# Fitting a nanobody to an OmpR/PhoB-type domain

How does a nanobody grip a surface built largely from strands and loops, where oily and aromatic side chains lie beside charged ones? Covering nonpolar groups tends to pay, but stripping water from a polar group is costly unless it finds a new partner. This was the problem posed by our target, an OmpR/PhoB-type domain-containing protein from Enterobacteriaceae.

The target sequence: MEYQLHGFMIGREIFLDINEARIFRLPVNKMDSVISFCGVFFNRTMLHLFVYLLVNARSQYVSKDELLINVWEKNELCASTQRLSKVVKNLNNKLSLLGLPKNSIVCVKGSGYILALDDIQPLYSVVDNVDYQYRYR

The starting nanobody: ELQLVESGGGLVQAGGSLTVSCAASGFTISNLYLHWSRQAPGKERELVATILANGVLAYADTVKGRFTISRDNAKNTLYLQMNSLKPEDTAMYYCARLPGDGGGGAYWGQGTQVTVSG

Predicted structure:
């Protein structure tokens, strides 16, 4: 039986669903209430960047060059430091809409990028017959 | 009035199987984010398995392939089937519903002890 990375819990309340390209705060319902989804969608590049950081930048810096290679060049996209910086800014803005810190992704000159997020836990599901455009690990 | 009550823990030999249960009262577990977590002595509590709102079952890396989370909406009960148990799985196992925004809190059971010998 094969398992795949399905998403991440961030803190205890925020879930990134890789297959749905969506991040959301888990809703609170009163007892016997129906749970409704509230969330923010990512475009493909933003999703790839965030997943790469969640895998590789939790406790160590990831360089600009590593991000340009793995998020842009390996996906046949034009890479530039200007595009990386803009995507990071937009990603931080989207994360702040969910109540995460405005500087969830931190850039330090000479070191690269690191996540300033706590309690990041990967979650795995059983591989099925559905197309996995954004599979990681 | 809200309760989550875990049961079914016990002593089991390494390589064995055990199922723990979590009975909910005072609320309906259908359509909720539910999870099992565990805490070993001297360690932080860790998420083990969860049922996501879209029905997907997701697992921590340390238990995937060995543990299965499920629920029975008619019995208002959450389950964790644990196979191929290892001494490292020894912990107090808690069921919980996830906290939300807007002031709702997490609800936790008192836990059930699972001890794996060998």
């Amino acid at each position: 039986m094969e398992y795949q990375l399905h998403g991440f819990m961030i803190g205890r309340e925020i879930f990134l669903d890789i297959n749905e390209a969506r991040i959301f705060r888990l809703p609170v319902n009163k007892m016997d209430s129906v749970i409704s989804f509230c969330g923010v969608f990512f475009n493909r590049t933003m999703l790839h960047l965030f997943v790469y950081l969640l895998v590789n930048a939790r406790s160590q810096y990831v360089s600009k060059d590593e991000l340009l290679i793995n998020v842009w060049e390996k996906n046949e996209l034009c890479a530039s430091t200007q595009r990386l910086s803009k995507v990071v800014k937009n990603l931080n803005n989207k994360l702040s809409l969910l109540g995460l810190p405005k500087n969830s992704i931190v850039c330090v000159k000479g070191s690269g990028y690191i996540l300033a997020l706590d309690d990041i836990q990967p979650l795995y599901s059983v591989v099925d017959n559905v197309d996995y455009q954004y599979r990681y690990r | 009035e809200l309760q989550l009550v875990e049961s079914g823990g016990g002593l089991v030999q390494a390589g064995g199987s055990l199922t723990v249960s979590c009975a909910a009262s005072g609320f309906t577990i259908s359509n909720l984010y539910l999870h099992w977590s565990r805490q070993a002595p001297g360690k932080e509590r860790e998420l083990v398995a969860t049922i996501l709102a879209n029905g997907v079952l997701a697992y921590a890396d340390t238990v995937k392939g060995r543990f299965t989370i499920s629920r029975d909406n008619a019995k208002n009960t959450l389950y964790l089937q644990m196979n191929s148990l290892k001494p490292e799985d020894t912990a107090m196992y808690y069921c919980a519903r996830l906290p939300g925004d807007g002031g709702g809190g997490a609800y936790w059971g008192q836990g059930t002890q699972v001890t794996v010998s060998g």

However plausible they seem, all structures and binding effects here were computed, not measured. Numbering runs sequentially along each chain, without an antibody scheme. Each design made one substitution in the template, meaning the best design up to that point.

## The CDR2 strand and the CDR3 loop

We began with A58G in CDR2, which was computed to be unfavorable. The binder's alanine had rested against target Leu123, and with glycine the complex could not be modelled reliably. Losing the methyl group, loosening the backbone, or both may have been responsible.

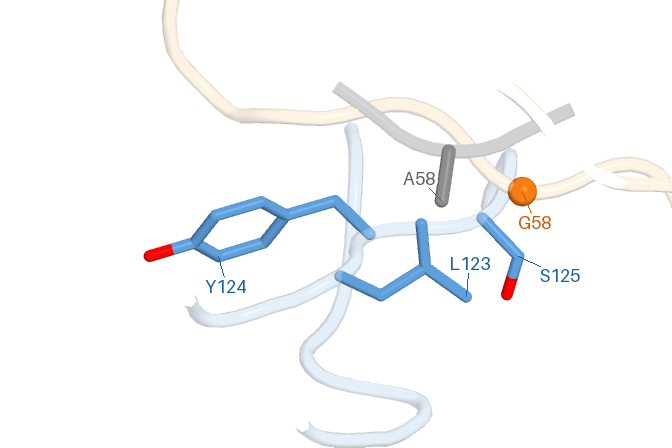
A58G beside target Leu123, Tyr124 and Ser125, with the old side chain in gray, the new in orange and target residues in blue. These views use one predicted model apiece and draw its polar contacts as dashes; a bond that most other predictions lack is treated as absent in the text.

D101H, in CDR3, left predicted affinity about the same. The aspartate had only grazed target Glu13 and Val28, and histidine found no lasting partner as the binder shifted. Apparently there was little to lose.

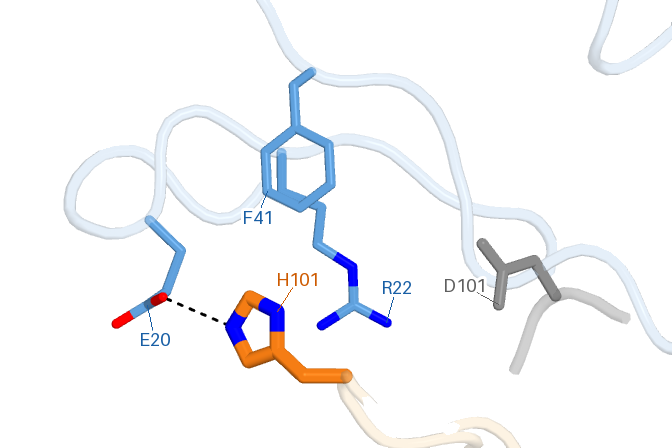
D101H with target Glu20, Arg22 and Phe41, the old binder overlaid on the new pose.

Further along CDR3, Y107L also made little difference in silico. Neither side chain engaged the target steadily. The binder moved and its framework Glu44 gained a salt bridge to target Arg12, without net benefit.

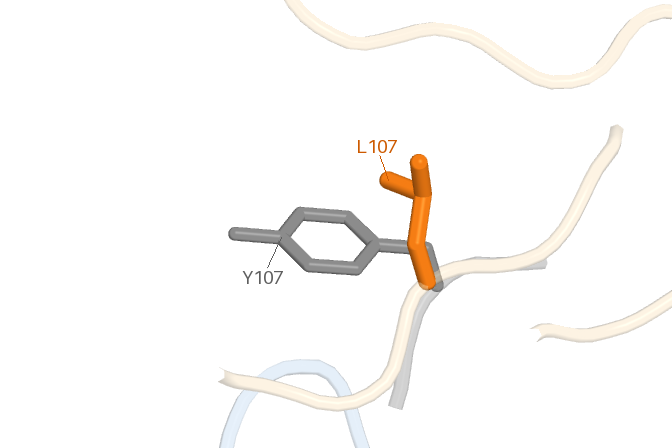
Y107L, with the old binder overlaid on the new pose and no target residue close enough to draw.

## The tyrosines of CDR2 and CDR1

With Y59A, the modelled interaction got weaker. This CDR2 tyrosine had laid its ring against target Tyr3 while its backbone hydrogen-bonded to that of target Tyr124. Alanine could in principle keep that bond, yet it gave no trustworthy pose, suggesting that the side chain helped seat the strand.

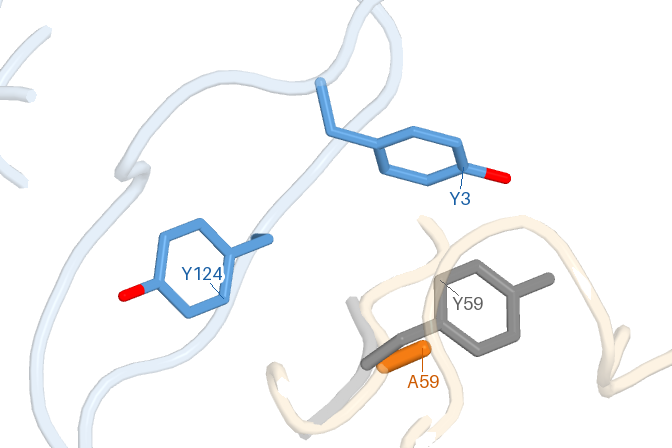
Y59A placed on the earlier design's pose, with target Tyr3 and Tyr124.

Y33D, in CDR1, underperformed in silico. Tyrosine had covered target Leu26 and Pro27, whereas the aspartate variant could not be placed with confidence. A short, charged side chain was probably a poor match for that nonpolar patch.

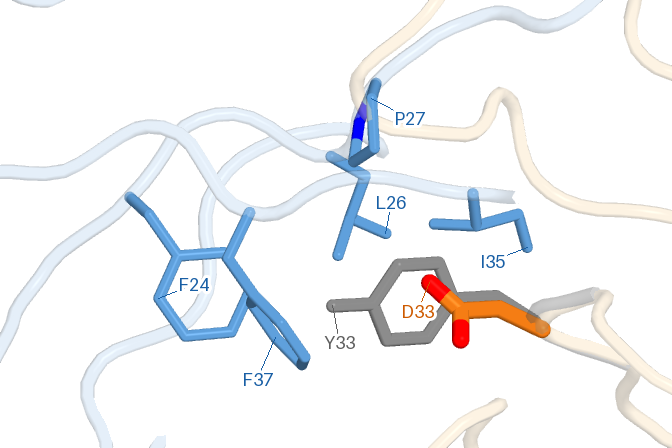
Y33D placed on the earlier design's pose, with target Phe24, Leu26, Pro27, Ile35 and Phe37.

## The turns of CDR3 and CDR2

D101I was computed to be roughly neutral. Like histidine, isoleucine gave up the faint contacts with target Glu13 and Val28 and made no steady ones of its own. The pose shifted and binder Leu98 met target Pro27, but the starting design remained the template.

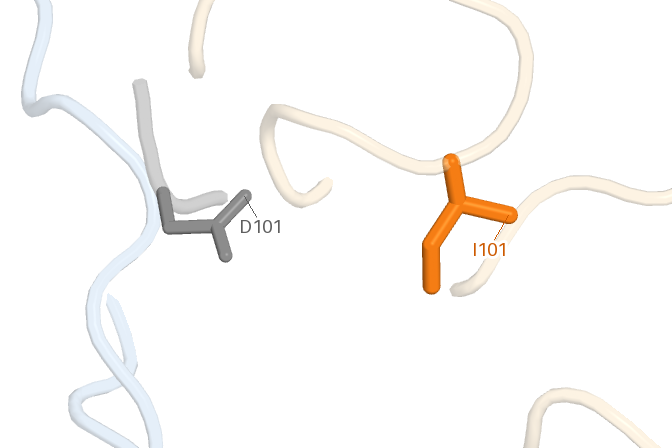
D101I, with the old binder superposed on the new pose and no target residue within drawing range.

Predicted affinity was higher with G55S, in CDR2. Neither glycine nor serine held a contact with the target, although the binder resettled and its Pro99 reached target Pro27. The effect was presumably indirect, perhaps through the shape of the turn. This design became the template.

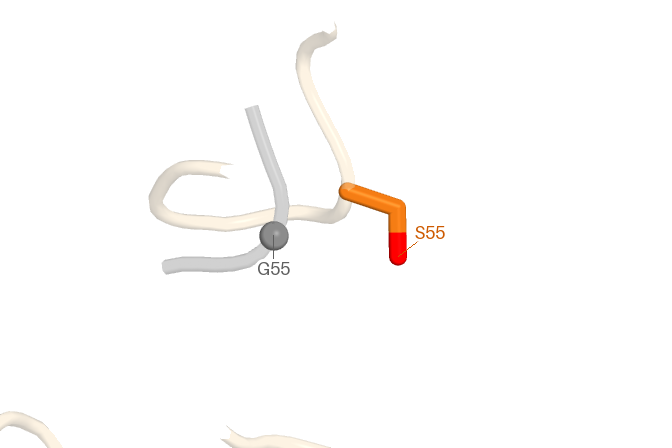
G55S, with no target residue near enough to be shown.

G100R, in CDR3, made the modelled interaction much stronger. Glycine had merely brushed target Phe37, while arginine formed a salt bridge with Glu20 on a target helix. Its reach and positive charge plausibly suited that carboxylate.

The pose changed too, so the bridge may not have been the whole story. Binder Tyr33 gained a hydrogen bond to target Arg22 and, along with binder His35, settled against target Leu26. Meanwhile binder Leu52 left target His6, and binder Pro99 left target Pro27. The template now carried Ser55 and Arg100.

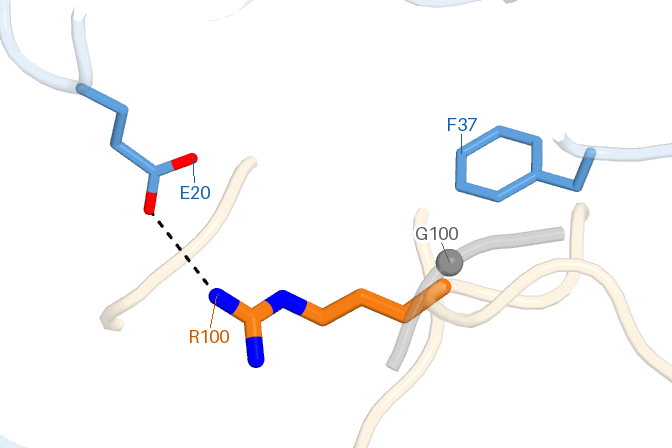
G100R with target Glu20 and Phe37, the old binder overlaid on the new pose.

## CDR2 and neighboring CDR1

N54T, in CDR2, lowered predicted affinity. Asparagine had skimmed target Glu20, Tyr134 and Arg135, and threonine pressed more closely on Glu20. Binder Leu57 gained contacts with target Asn129 and Asp131, and binder Arg71 formed a salt bridge with the latter. However, binder His35 lost its packing against target Leu26, and both it and binder Arg45 lost hydrogen bonds to the target backbone, at Pro27 and Val28 respectively. Those losses seem to have outweighed the gains.

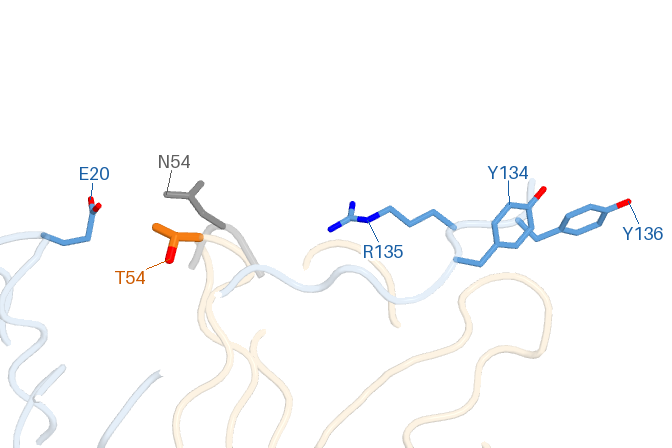
N54T beside target Glu20, Tyr134, Arg135 and Tyr136.

N54S was likewise computed to be unfavorable. Serine kept only a glancing contact with target Glu20, and binder His35 again parted from target Leu26. That shared loss hinted that short hydroxyl side chains here disturbed the fit elsewhere.

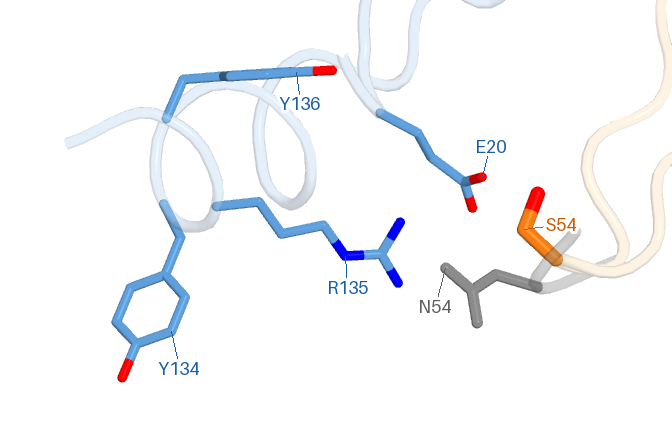
N54S beside target Glu20, Tyr134, Arg135 and Tyr136.

L57I performed on a par with the template in silico and was not kept. Both isomers lay loosely alongside target Tyr124, Ser125 and Val126, where branching probably mattered little. A new hydrogen bond from binder Arg45 to target Asn29 brought no evident advantage.

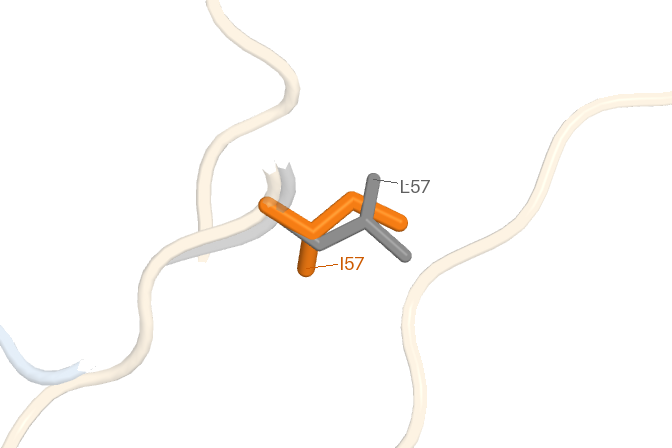
L57I, with no target residue close enough to appear.

The modelled interaction weakened with Y33F. Phenylalanine preserved the packing against target Phe24 and Leu26, but without a hydroxyl it could not hydrogen-bond to target Arg22. That bond appeared useful in this template, and renewed contact between binder Leu52 and target His6 did not compensate.

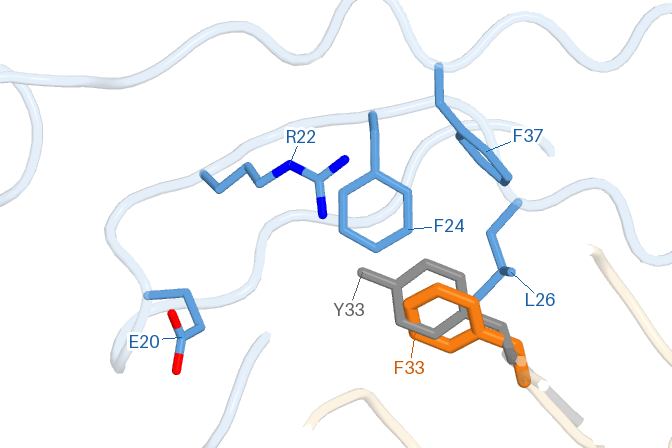
Y33F among target Glu20, Arg22, Phe24, Leu26 and Phe37.

N54M left predicted affinity essentially unchanged. Methionine abandoned asparagine's light contacts, and binder Ser37 and Arg45 lost their packing and hydrogen bond, respectively, with target Val28. Unlike threonine and serine, it spared the contact between binder His35 and target Leu26, though the contacts did not fully explain its tolerance. The template kept asparagine.

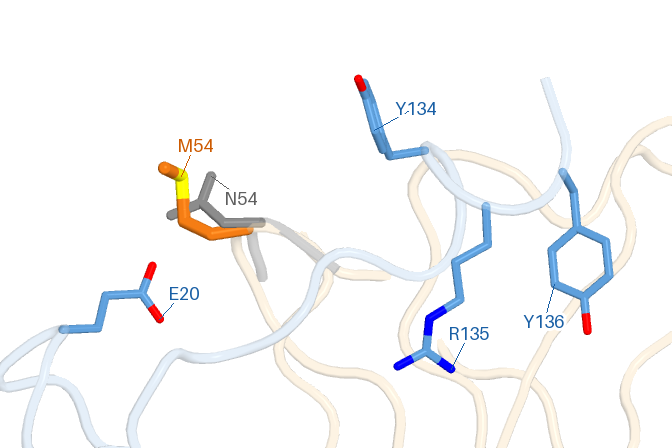
N54M beside target Glu20, Tyr134, Arg135 and Tyr136.

## CDR3 and the strand bearing target Phe37

D101P outperformed the template in silico. Where aspartate had scarcely reached target Phe37, proline sat against the ring. Binder Pro99 gained packing with target Val34 and Ser36, and binder Ala106 made a backbone-to-backbone hydrogen bond with Val34. In exchange, binder Tyr33 lost its bond to target Arg22, binder His35 left target Leu26, and binder Glu44 lost its salt bridge to target Arg12.

Histidine and isoleucine had also removed the negative charge, without benefit, so proline's shape and rigidity were the likelier explanation, although those designs used an earlier template. Pro101 was carried forward.

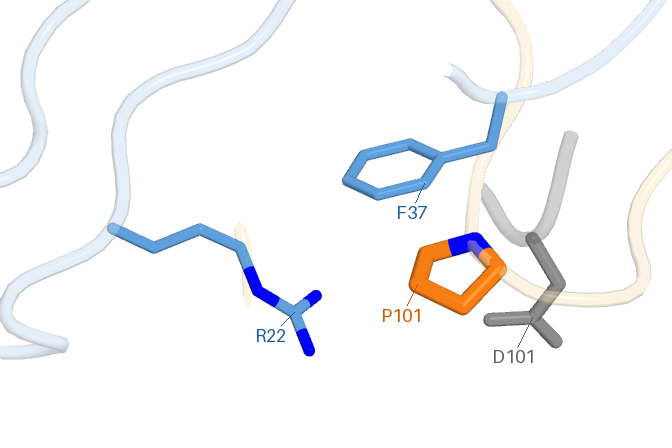
D101P with target Arg22 and Phe37.

## CDR2 and the target's aromatic residues

With L52I, predicted affinity was far lower. Leucine had leaned on target Phe15, and its isomer yielded no dependable pose. Since the two are similarly hydrophobic, shape was the probable cause: isoleucine branches right beside the backbone, where there may have been no room.

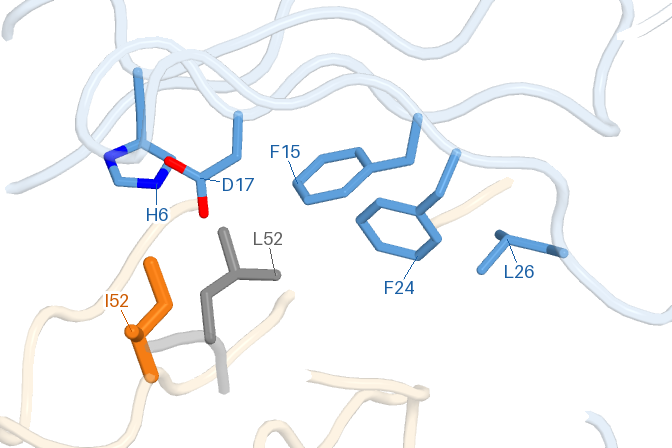
L52I among target His6, Phe15, Asp17, Phe24 and Leu26.

Y59F was computed to be unfavorable. Phenylalanine retained the backbone hydrogen bond with target Tyr124 and even touched target Tyr3, as tyrosine no longer did in this template. Elsewhere, binder Tyr33 lost target Leu26, and binder Pro99 and Ala106 lost their packing and hydrogen bond with target Val34. The local contacts did not explain the result, so the hydroxyl may have acted indirectly.

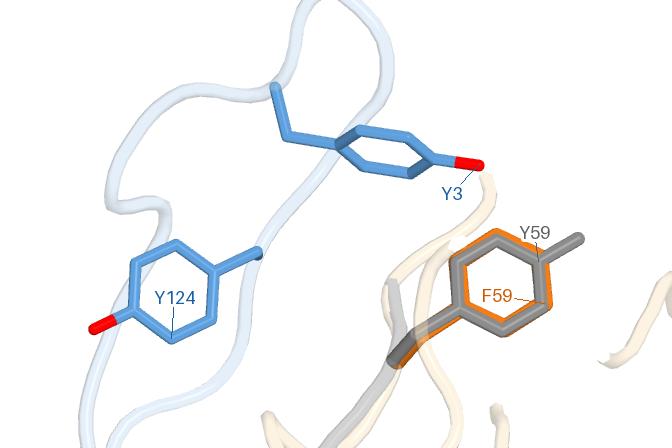
Y59F with target Tyr3 and Tyr124.

## The whole interface

The best design combined G55S, G100R and D101P. Its interface was modelled with confidence, and its predicted affinity was far higher than that of the start.

Its sequence: ELQLVESGGGLVQAGGSLTVSCAASGFTISNLYLHWSRQAPGKERELVATILANSVLAYADTVKGRFTISRDNAKNTLYLQMNSLKPEDTAMYYCARLPRPGGGGAYWGQGTQVTVSG

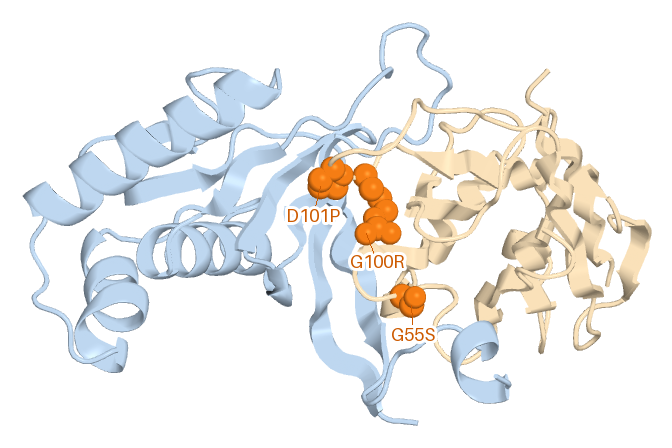
The final complex, with the target in pale blue, the binder in pale orange and side chains that differ from the start as orange spheres.

So what did this target want? The predictions favored broad nonpolar packing supported by backbone hydrogen bonds. In CDR2, that meant leucine at 52 against target Phe15, alanine at 58 against target Leu123, and tyrosine at 59 pairing its backbone with target Tyr124. In CDR1, it meant tyrosine at 33 over target Phe24, Leu26 and Phe37. Framework residues, including Arg45, Leu47 and Trp108, gathered around target Val28, although they were never varied.

In CDR3, the predictions favored proline at 101 against target Phe37 and a long, positive arginine at 100, even though its salt bridge to target Glu20 was not among the final model's contacts. Serine was preferred at binder position 55 without any steady contact, while 57 and 107 tolerated the substitutions tried.

The models argued against glycine at 58, isoleucine at 52, serine or threonine at 54, and giving up the tyrosine at 33 or 59, even for something as similar as phenylalanine.